Mutations in a nanobody designed against RNA 2',3'-cyclic phosphodiesterase

The target was RNA 2',3'-cyclic phosphodiesterase from Chloroflexota.

Target sequence: MERIRSFIAIQLPPGVKAELAQLQGRLRPGTEAFVKWVEAEGIHLTLKFLGEVETGRIDGVVAAIAASVPGIGPFHLRLAGLGVFPSLARPRVVWVGVEGEVAKLLGLQRSLEVQLKPLGFPAEARAFTPHLTLGRVRERASAQEQRQLGEMVAATQFGTGSDFEVTSVSLMRSQLTPQGAIYSLISEIGL

Starting nanobody, numbered sequentially along the chain: QVQLVESGGGLVRTGGSLRLSCAASGSDLDGLTFKWYRQAPGLQREWIATIASGGSTTYASSVEGRFTGSRENEETVYLYLNNLEPEDTAVYYCEVLIQDLEEYYWGQGTQVTVSS

Predicted structure:
């Protein structure tokens, strides 16, 4: 295949992934039929989803990422908050948010958007809202199942989690399989 | 599932114009980003335009100035092909991206043929 499903992300330390797995375990009972929970080892902070990208364009994307990082430097984030979007009444995604040096995270993301626009990856009109996806509601979920999930998420306590340092930006490949997505690193650029 | 329907292809003479459309159905989320590609016989599929969920557009250098993308609404976009040349003969595809779900879908394509 000459096309790669790819995205730009911040990868998480194993300890943070383990904490997210524990939270997923609290949400999993009664939901597995209609929520596809992300494998904890694959949880990440997406900066930009690129979709299917021709392999001949990958080097240009890597160069754009490299051009976006000068001046940012490493920074710290922490897990903060549990939610859904678009709404608790009709959730499609269950997520955990981040706090900490969010201004640096937002600056990095804006810099990426500037560098990626000429390559055919323009900025979204919607503001970037950093989050860690824990699970996705299956397309066939009923309205009752979605409401059940929203009520469970609203009732689940998760305040502030582990701090972690962001030291790099990764270009990742995603390969969809019946068992879920398989992620592999294409390139990693240090902050 | 999201389904995509391209339309508007056809046969035109050199210098002519066409409007292609791409409509997504089955989606219940805002935030669709549409990309246009084309594939001429014997060549690789080539990205030509992107229309973001907010309406911003970006073009490949091969079509910039001649092709214009626009967004009618959250689920429908157009590609205006102007000053067409025989080299523009290709099957034109749209791809929709659902950024928040990290999903993408393709249409079946619409044929554009430019005669000399």
């Amino acid at each position: 295949m000459e096309r790669i499903r790819s995205f730009i992300a911040i990868q998480l330390p194993p300890g943070v992934k383990a904490e997210l797995a524990q939270l997923q375990g609290r949400l999993r009972p009664g939901t597995e039929a209609f929520v596809k929970w992300v494998e904890a080892e694959g949880i990440h902070l997406t900066l930009k989803f690129l979709g299917e990208v021709e392999t001949g364009r990958i080097d240009g994307v890597v160069a754009a990422i490299a051009a976006s990082v000068p001046g940012i430097g490493p920074f710290h984030l922490r897990l903060a908050g549990l939610g859904v979007f678009p709404s608790l009444a009709r959730p499609r995604v269950v997520w955990v948010g981040v706090e900490g040096e969010v201004a640096k995270l937002l600056g990095l993301q804006r810099s990426l958007e500037v560098q990626l626009k000429p390559l055919g990856f323009p900025a979204e009109a919607r503001a970037f809202t950093p989050h860690l996806t824990l699970g996705r509601v299956r397309e066939r979920a009923s309205a009752q199942e979605q409401r059940q999930l929203g009520e469970m998420v609203a009732a689940t306590q998760f305040g502030t989690g582990s701090d972690f340092e962001v030291t790099s930006v990764s270009l990742m490949r995603s390969q969809l399989t019946p068992q879920g997505a398989i992620y592999s690193l294409i390139s990693e650029i240090g902050l | 599932q999201v389904q995509l329907v391209e339309s508007g292809g056809g046969l035109v003479r050199t210098g002519g114009s066409l409007r292609l459309s791409c409509a997504a159905s089955g989606s219940d989320l805002d935030g669709l980003t549409f990309k246009w590609y084309r594939q001429a016989p014997g060549l690789q599929r080539e990205w030509i335009a992107t229309i973001a969920s907010g309406g911003s557009t970006t073009y490949a250098s091969s079509v910039e100035g001649r092709f214009t993308g626009s967004r009618e609404n959250e689920e429908t976009v157009y590609l205006y092909l102007n000053n067409l040349e025989p080299e523009d003969t290709a099957v034109y595809y749209c791809e929709v991206l659902i950024q928040d779900l990290e999903e993408y879908y393709w249409g079946q394509g619409t044929q554009v043929t430019v005669s000399s």

All structures and changes in binding were computational predictions, and none was measured.

The first mutant changed threonine 58 to aspartate in CDR2 and glutamine 99 to histidine in CDR3, and computed binding went down. In the starting nanobody, Thr58 lay against target Gly120 and Gln99 against target Phe49. The mutant could not be placed reliably on the target, so its contacts offered no explanation.

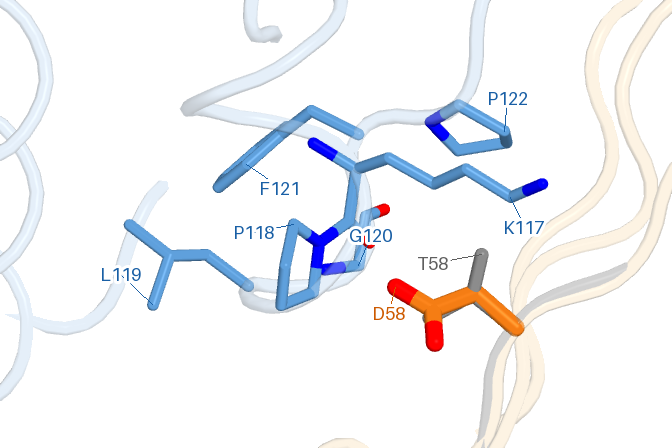
Threonine 58 to aspartate, overlaid on the earlier pose near target Lys117 to Pro122, with the old side chain gray, the new one orange and target residues blue. Throughout, dashed lines are the polar contacts of just the one model drawn; only those that persist from model to model count as bonds in the text.

Changing tyrosine 104 to serine in CDR3 was computed to be highly favorable. The tyrosine had contacted target Arg5, Phe49 and Glu52, hydrogen bonding to the last, whereas serine touched only Phe49. Elsewhere, binder Lys35 and Trp47 gained backbone-mediated hydrogen bonds with target Glu52 and Glu54, respectively, and binder Arg45 met target Arg3. Removing the bulky ring may have let the nanobody settle closer against these strands. This mutant became the parent sequence.

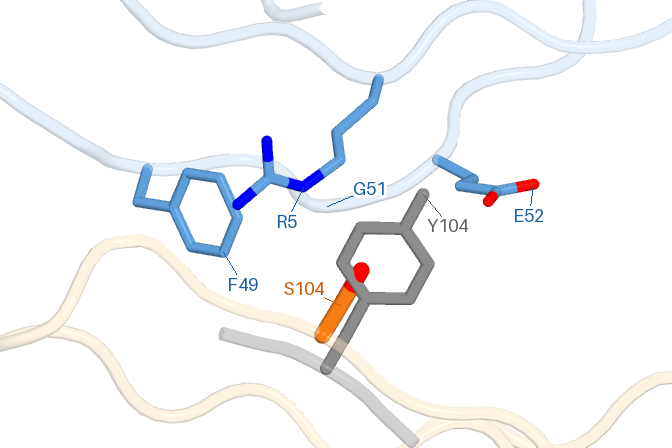
Tyrosine 104 to serine, with target Arg5, Phe49 and Glu52.

The mutant carrying glycine 54 to serine in CDR2 underperformed in silico. Glycine had only grazed target Ala125, while serine rested against it and hydrogen bonded to the backbone of target Ala123. The added contacts did not explain the decline, although the loop may have needed glycine's conformational freedom.

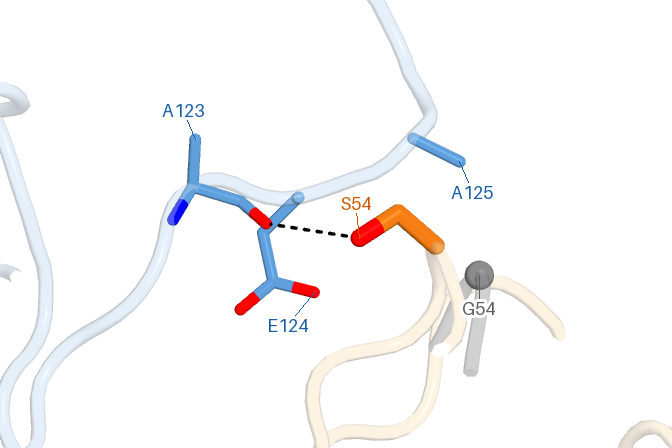
Glycine 54 to serine, with target Ala123, Glu124 and Ala125.

Mutating alanine 52 to glycine in CDR2 lowered computed binding. The alanine methyl group had sat against target Pro122, which glycine scarcely reached. Binder Thr58 also lost contact with that proline, and the backbone of binder Ser53 lost a hydrogen bond to target Glu124. This small nonpolar contact probably helped seat the loop.

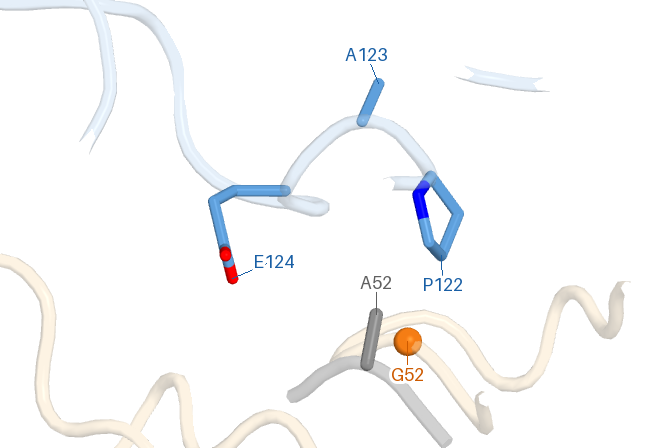
Alanine 52 to glycine, with target Pro122, Ala123 and Glu124.

Leucine 29 to phenylalanine in CDR1, combined with threonine 58 to asparagine, was computed to be unfavorable. Phenylalanine kept leucine's contacts with target Pro86 and Arg92 and added Phe85, while asparagine stayed on target Pro122 and hydrogen bonded to the backbone of target Lys117. However, binder Gln99 and Trp106 lost their respective hydrogen bonds to target Glu124 and Glu52. Neither mutation could be blamed individually.

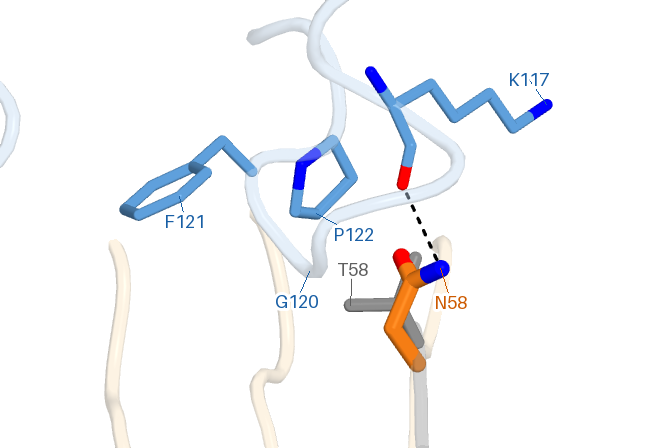
Threonine 58 to asparagine, with target Lys117, Gly120 and Pro122.

With serine 56 changed to glutamate in CDR2, computed binding went down. Glutamate reached target Lys117 and Pro122, which serine had only brushed, and formed a salt bridge with the lysine. That pairing apparently did not offset the losses elsewhere: binder Lys35, Thr58 and Leu97 gave up interactions with target Glu52, Pro122 and Leu50, respectively.

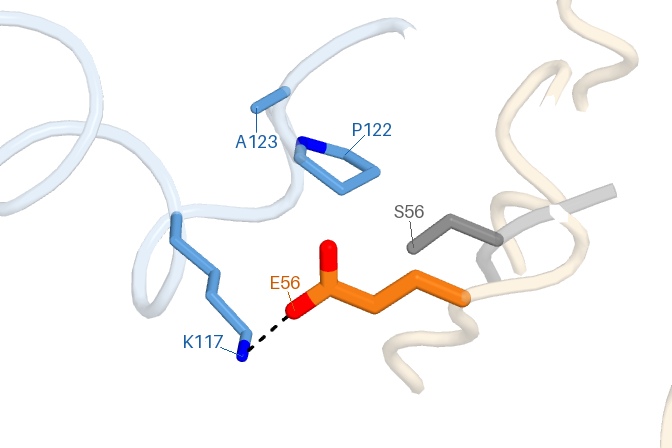
Serine 56 to glutamate, with target Lys117, Pro122 and Ala123.

A mutant pairing glycine 31 to phenylalanine in CDR1 with aspartate 100 to leucine in CDR3 outperformed the parent sequence in silico. Phenylalanine lay against target Ala125 and Arg126, where glycine had made little contact. Leucine gave up aspartate's salt bridge to target Arg126, but stayed on target Phe85 and reached Val93. Added nonpolar contact plausibly outweighed both that loss and the loss of hydrogen bonds from binder Thr33 and Ser53 to target Glu124. Both mutations were carried into the parent sequence.

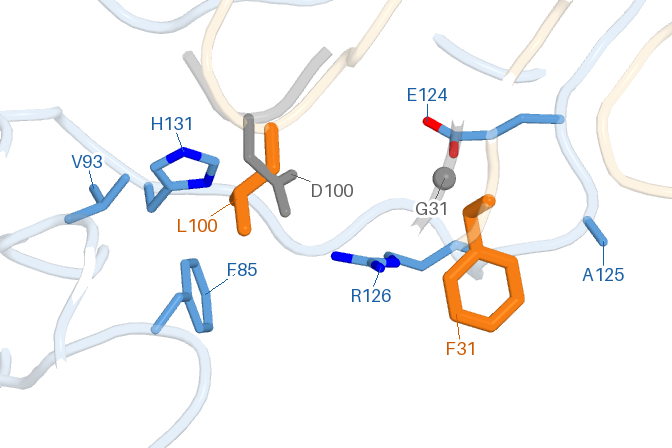
Aspartate 100 to leucine and glycine 31 to phenylalanine, with target Phe85, Val93, Ala125 and Arg126.

Phenylalanine 31 to aspartate, together with glutamate 102 to glutamine in CDR3, sent computed binding sharply down. Aspartate lost the ring's contact with target Ala125 and placed a negative charge near target Glu124. Glutamine preserved the hydrogen bonds to target His44 and Thr46 but, being neutral, lost the salt bridge to target Arg136. Either electrostatic change could have contributed.

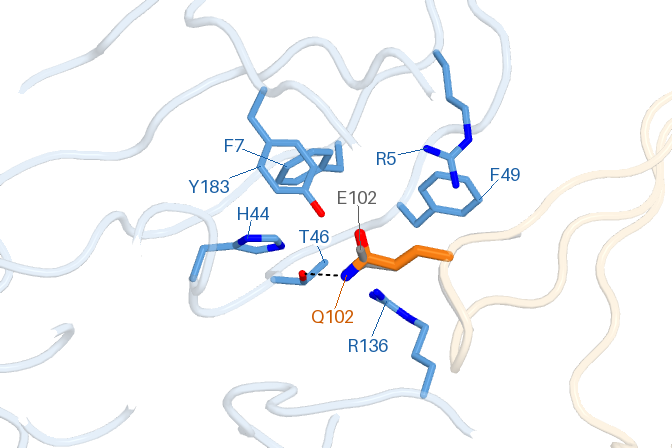
Glutamate 102 to glutamine, with target His44, Thr46, Phe49 and Arg136.

Changing phenylalanine 31 to tyrosine left computed binding about the same. The ring still contacted target Arg126, though no longer Ala125, and its hydroxyl found no hydrogen-bonding partner on the target. The parent sequence kept phenylalanine.

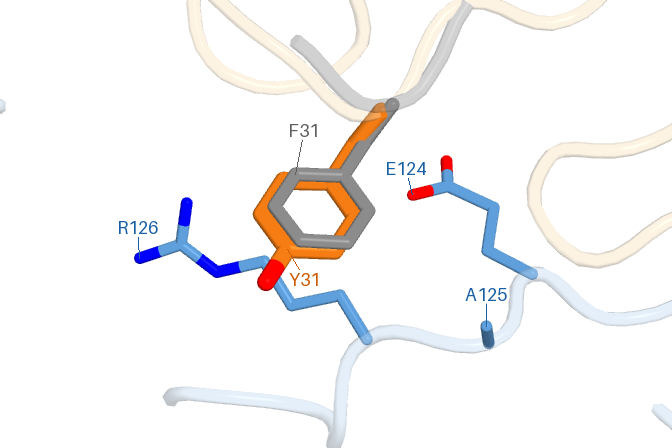
Phenylalanine 31 to tyrosine, with target Glu124, Ala125 and Arg126.

Phenylalanine 31 to arginine was computed to be roughly neutral and was not retained. Arginine stayed against target Arg126 despite their like charges, and neighboring binder Asp30 formed a salt bridge with that target residue. This may have balanced the repulsion and the hydrogen bonds lost elsewhere.

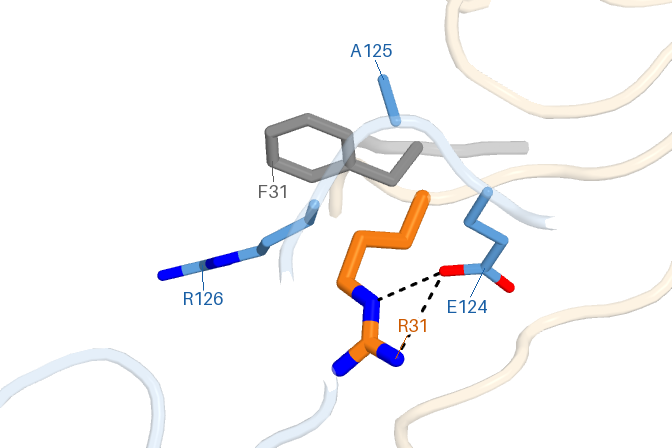
Phenylalanine 31 to arginine, with target Glu124, Ala125 and Arg126.

The combination of leucine 29 to glutamine and glutamate 102 to aspartate underperformed in silico. Glutamine touched target Pro86 as leucine had. Aspartate retained the salt bridge to target Arg136 but lost the hydrogen bonds to target His44 and Thr46, and binder Asp28 lost its salt bridge to target Arg92. Reach as well as charge may therefore have mattered at position 102, although it was never mutated alone.

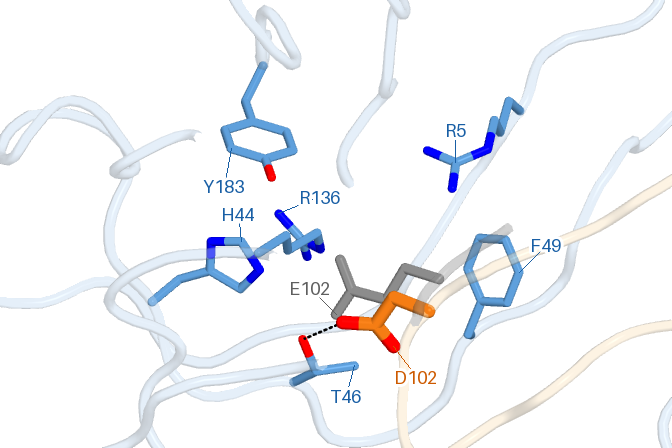
Glutamate 102 to aspartate, with target His44, Thr46, Phe49 and Arg136.

Isoleucine 98 to leucine and leucine 100 to isoleucine, both in CDR3, were jointly computed to be unfavorable. Binder residue 98 lost its marginal contact with target Phe49, while residue 100 kept target Phe85 but exchanged Val93 for Arg126. Binder Leu97 and Ser104 also parted from target Leu50 and Phe49, respectively. The altered branching may have unsettled CDR3, even though hydrogen bonds to target Glu124 returned.

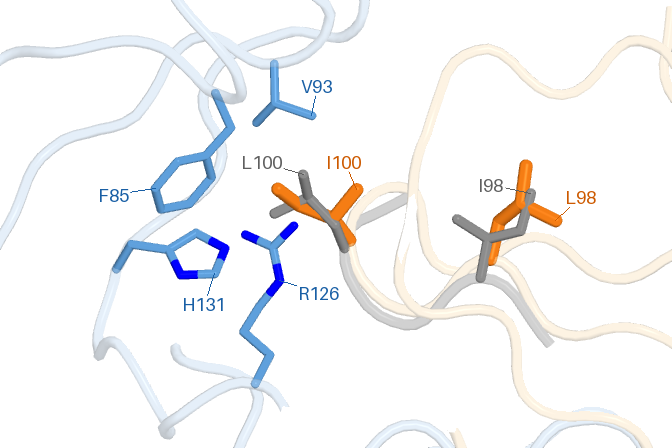
Leucine 100 to isoleucine and isoleucine 98 to leucine, with target Phe85, Val93 and Arg126.

Shortening leucine 97 to valine in CDR3 reduced computed binding. Leucine had spanned target Phe49, Leu50 and Gly51, whereas valine reached only Phe49. Binder Glu102 also lost its hydrogen bond to target His44. The longer side chain seemed necessary to cover this stretch of strand.

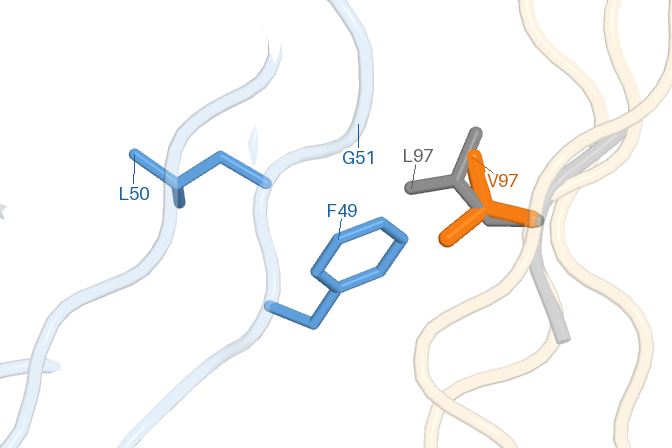
Leucine 97 to valine, with target Phe49, Leu50 and Gly51.

Leucine 100 to phenylalanine was computed to be strongly unfavorable. The ring kept target Phe85 and reached Pro86 and Arg126, but lost Val93. Binder Glu102 lost its hydrogen bond to target His44, and binder Glu103 came near the like-charged target Glu139. Of the residues tried at position 100, only leucine engaged target Val93, suggesting that shape mattered beyond hydrophobicity.

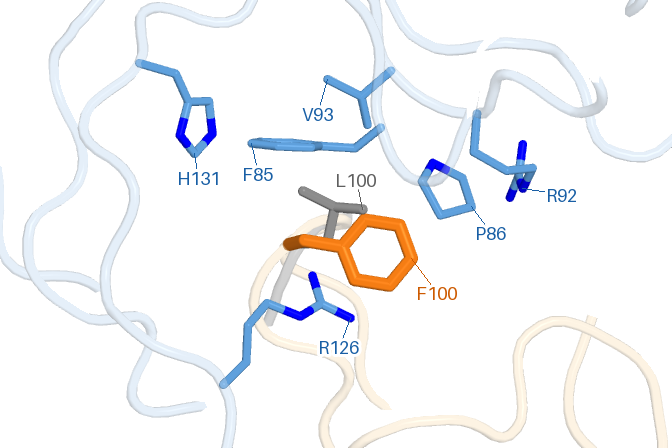
Leucine 100 to phenylalanine, with target Phe85, Pro86, Val93 and Arg126.

Phenylalanine 31 to threonine performed on a par with the parent sequence in silico and was not kept. Threonine made only faint contact with target Arg126, but binder Asp30 formed a salt bridge there, and binder Thr33 and Ser53 regained hydrogen bonds to target Glu124. Polar interactions apparently could substitute for the ring.

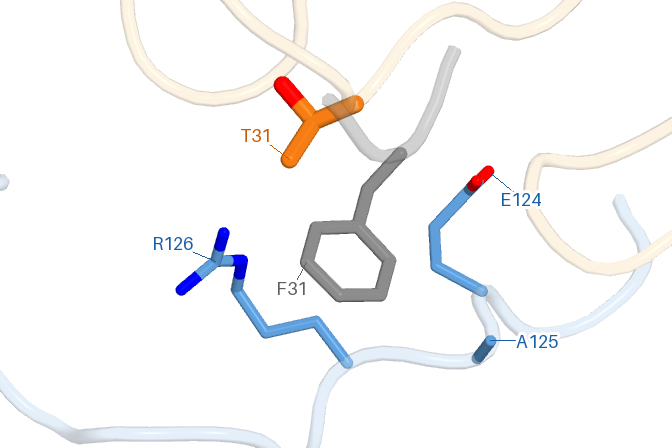
Phenylalanine 31 to threonine, with target Glu124, Ala125 and Arg126.

When threonine 58 was changed to valine, computed binding went up. Threonine had hydrogen bonded to the backbone of target Lys117 and touched Gly120 and Pro122. Valine, with a methyl in place of the hydroxyl, gave up that bond but nestled against target Lys117, Pro118, Gly120 and Pro122. A nonpolar group probably suited these proline rings better, consistent with the declines of the double mutants carrying aspartate or asparagine here. The mutation was kept.

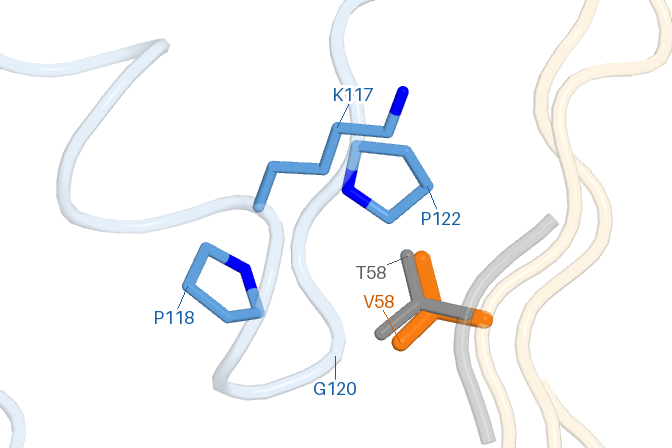
Threonine 58 to valine, with target Lys117, Pro118, Gly120 and Pro122.

The best design thus combined glycine 31 to phenylalanine, threonine 58 to valine, aspartate 100 to leucine and tyrosine 104 to serine. It far outperformed the starting nanobody in silico, and its interface was predicted with confidence.

Final sequence: QVQLVESGGGLVRTGGSLRLSCAASGSDLDFLTFKWYRQAPGLQREWIATIASGGSTVYASSVEGRFTGSRENEETVYLYLNNLEPEDTAVYYCEVLIQLLEESYWGQGTQVTVSS

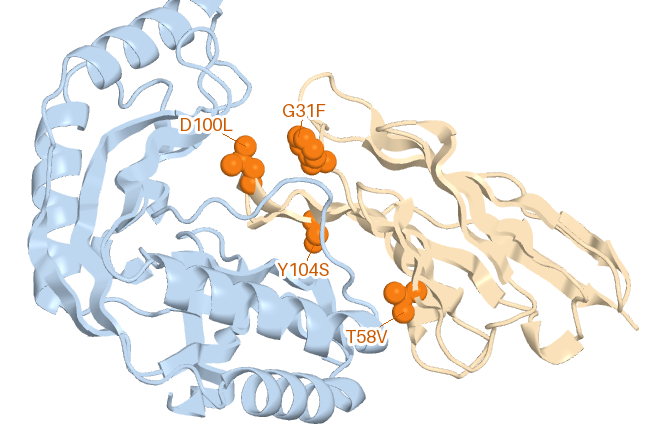
The whole final complex, with the target pale blue, the binder pale orange and the side chains that differ from the start as orange spheres.

Overall, the predictions favored a binder whose CDR3 fitted closely around target Phe49 and the neighboring strands. They favored leucine at binder position 97 to span target Phe49 to Gly51, leucine at 100 to meet target Phe85 and Val93, and a small residue such as serine at 104. On less direct evidence, they preferred glutamate at 102, which reached target His44, Thr46 and Arg136 together. In CDR2 they favored compact nonpolar side chains, Ala52 and Val58, against target Pro122, with glycine retained at binder position 54. Binder position 31 accepted phenylalanine, tyrosine, arginine or threonine. The predictions argued against aromatic bulk at binder positions 100 and 104, shorter side chains at 52 and 97, and added polar contacts at 54 and 56, and possibly against a negative charge beside target Glu124.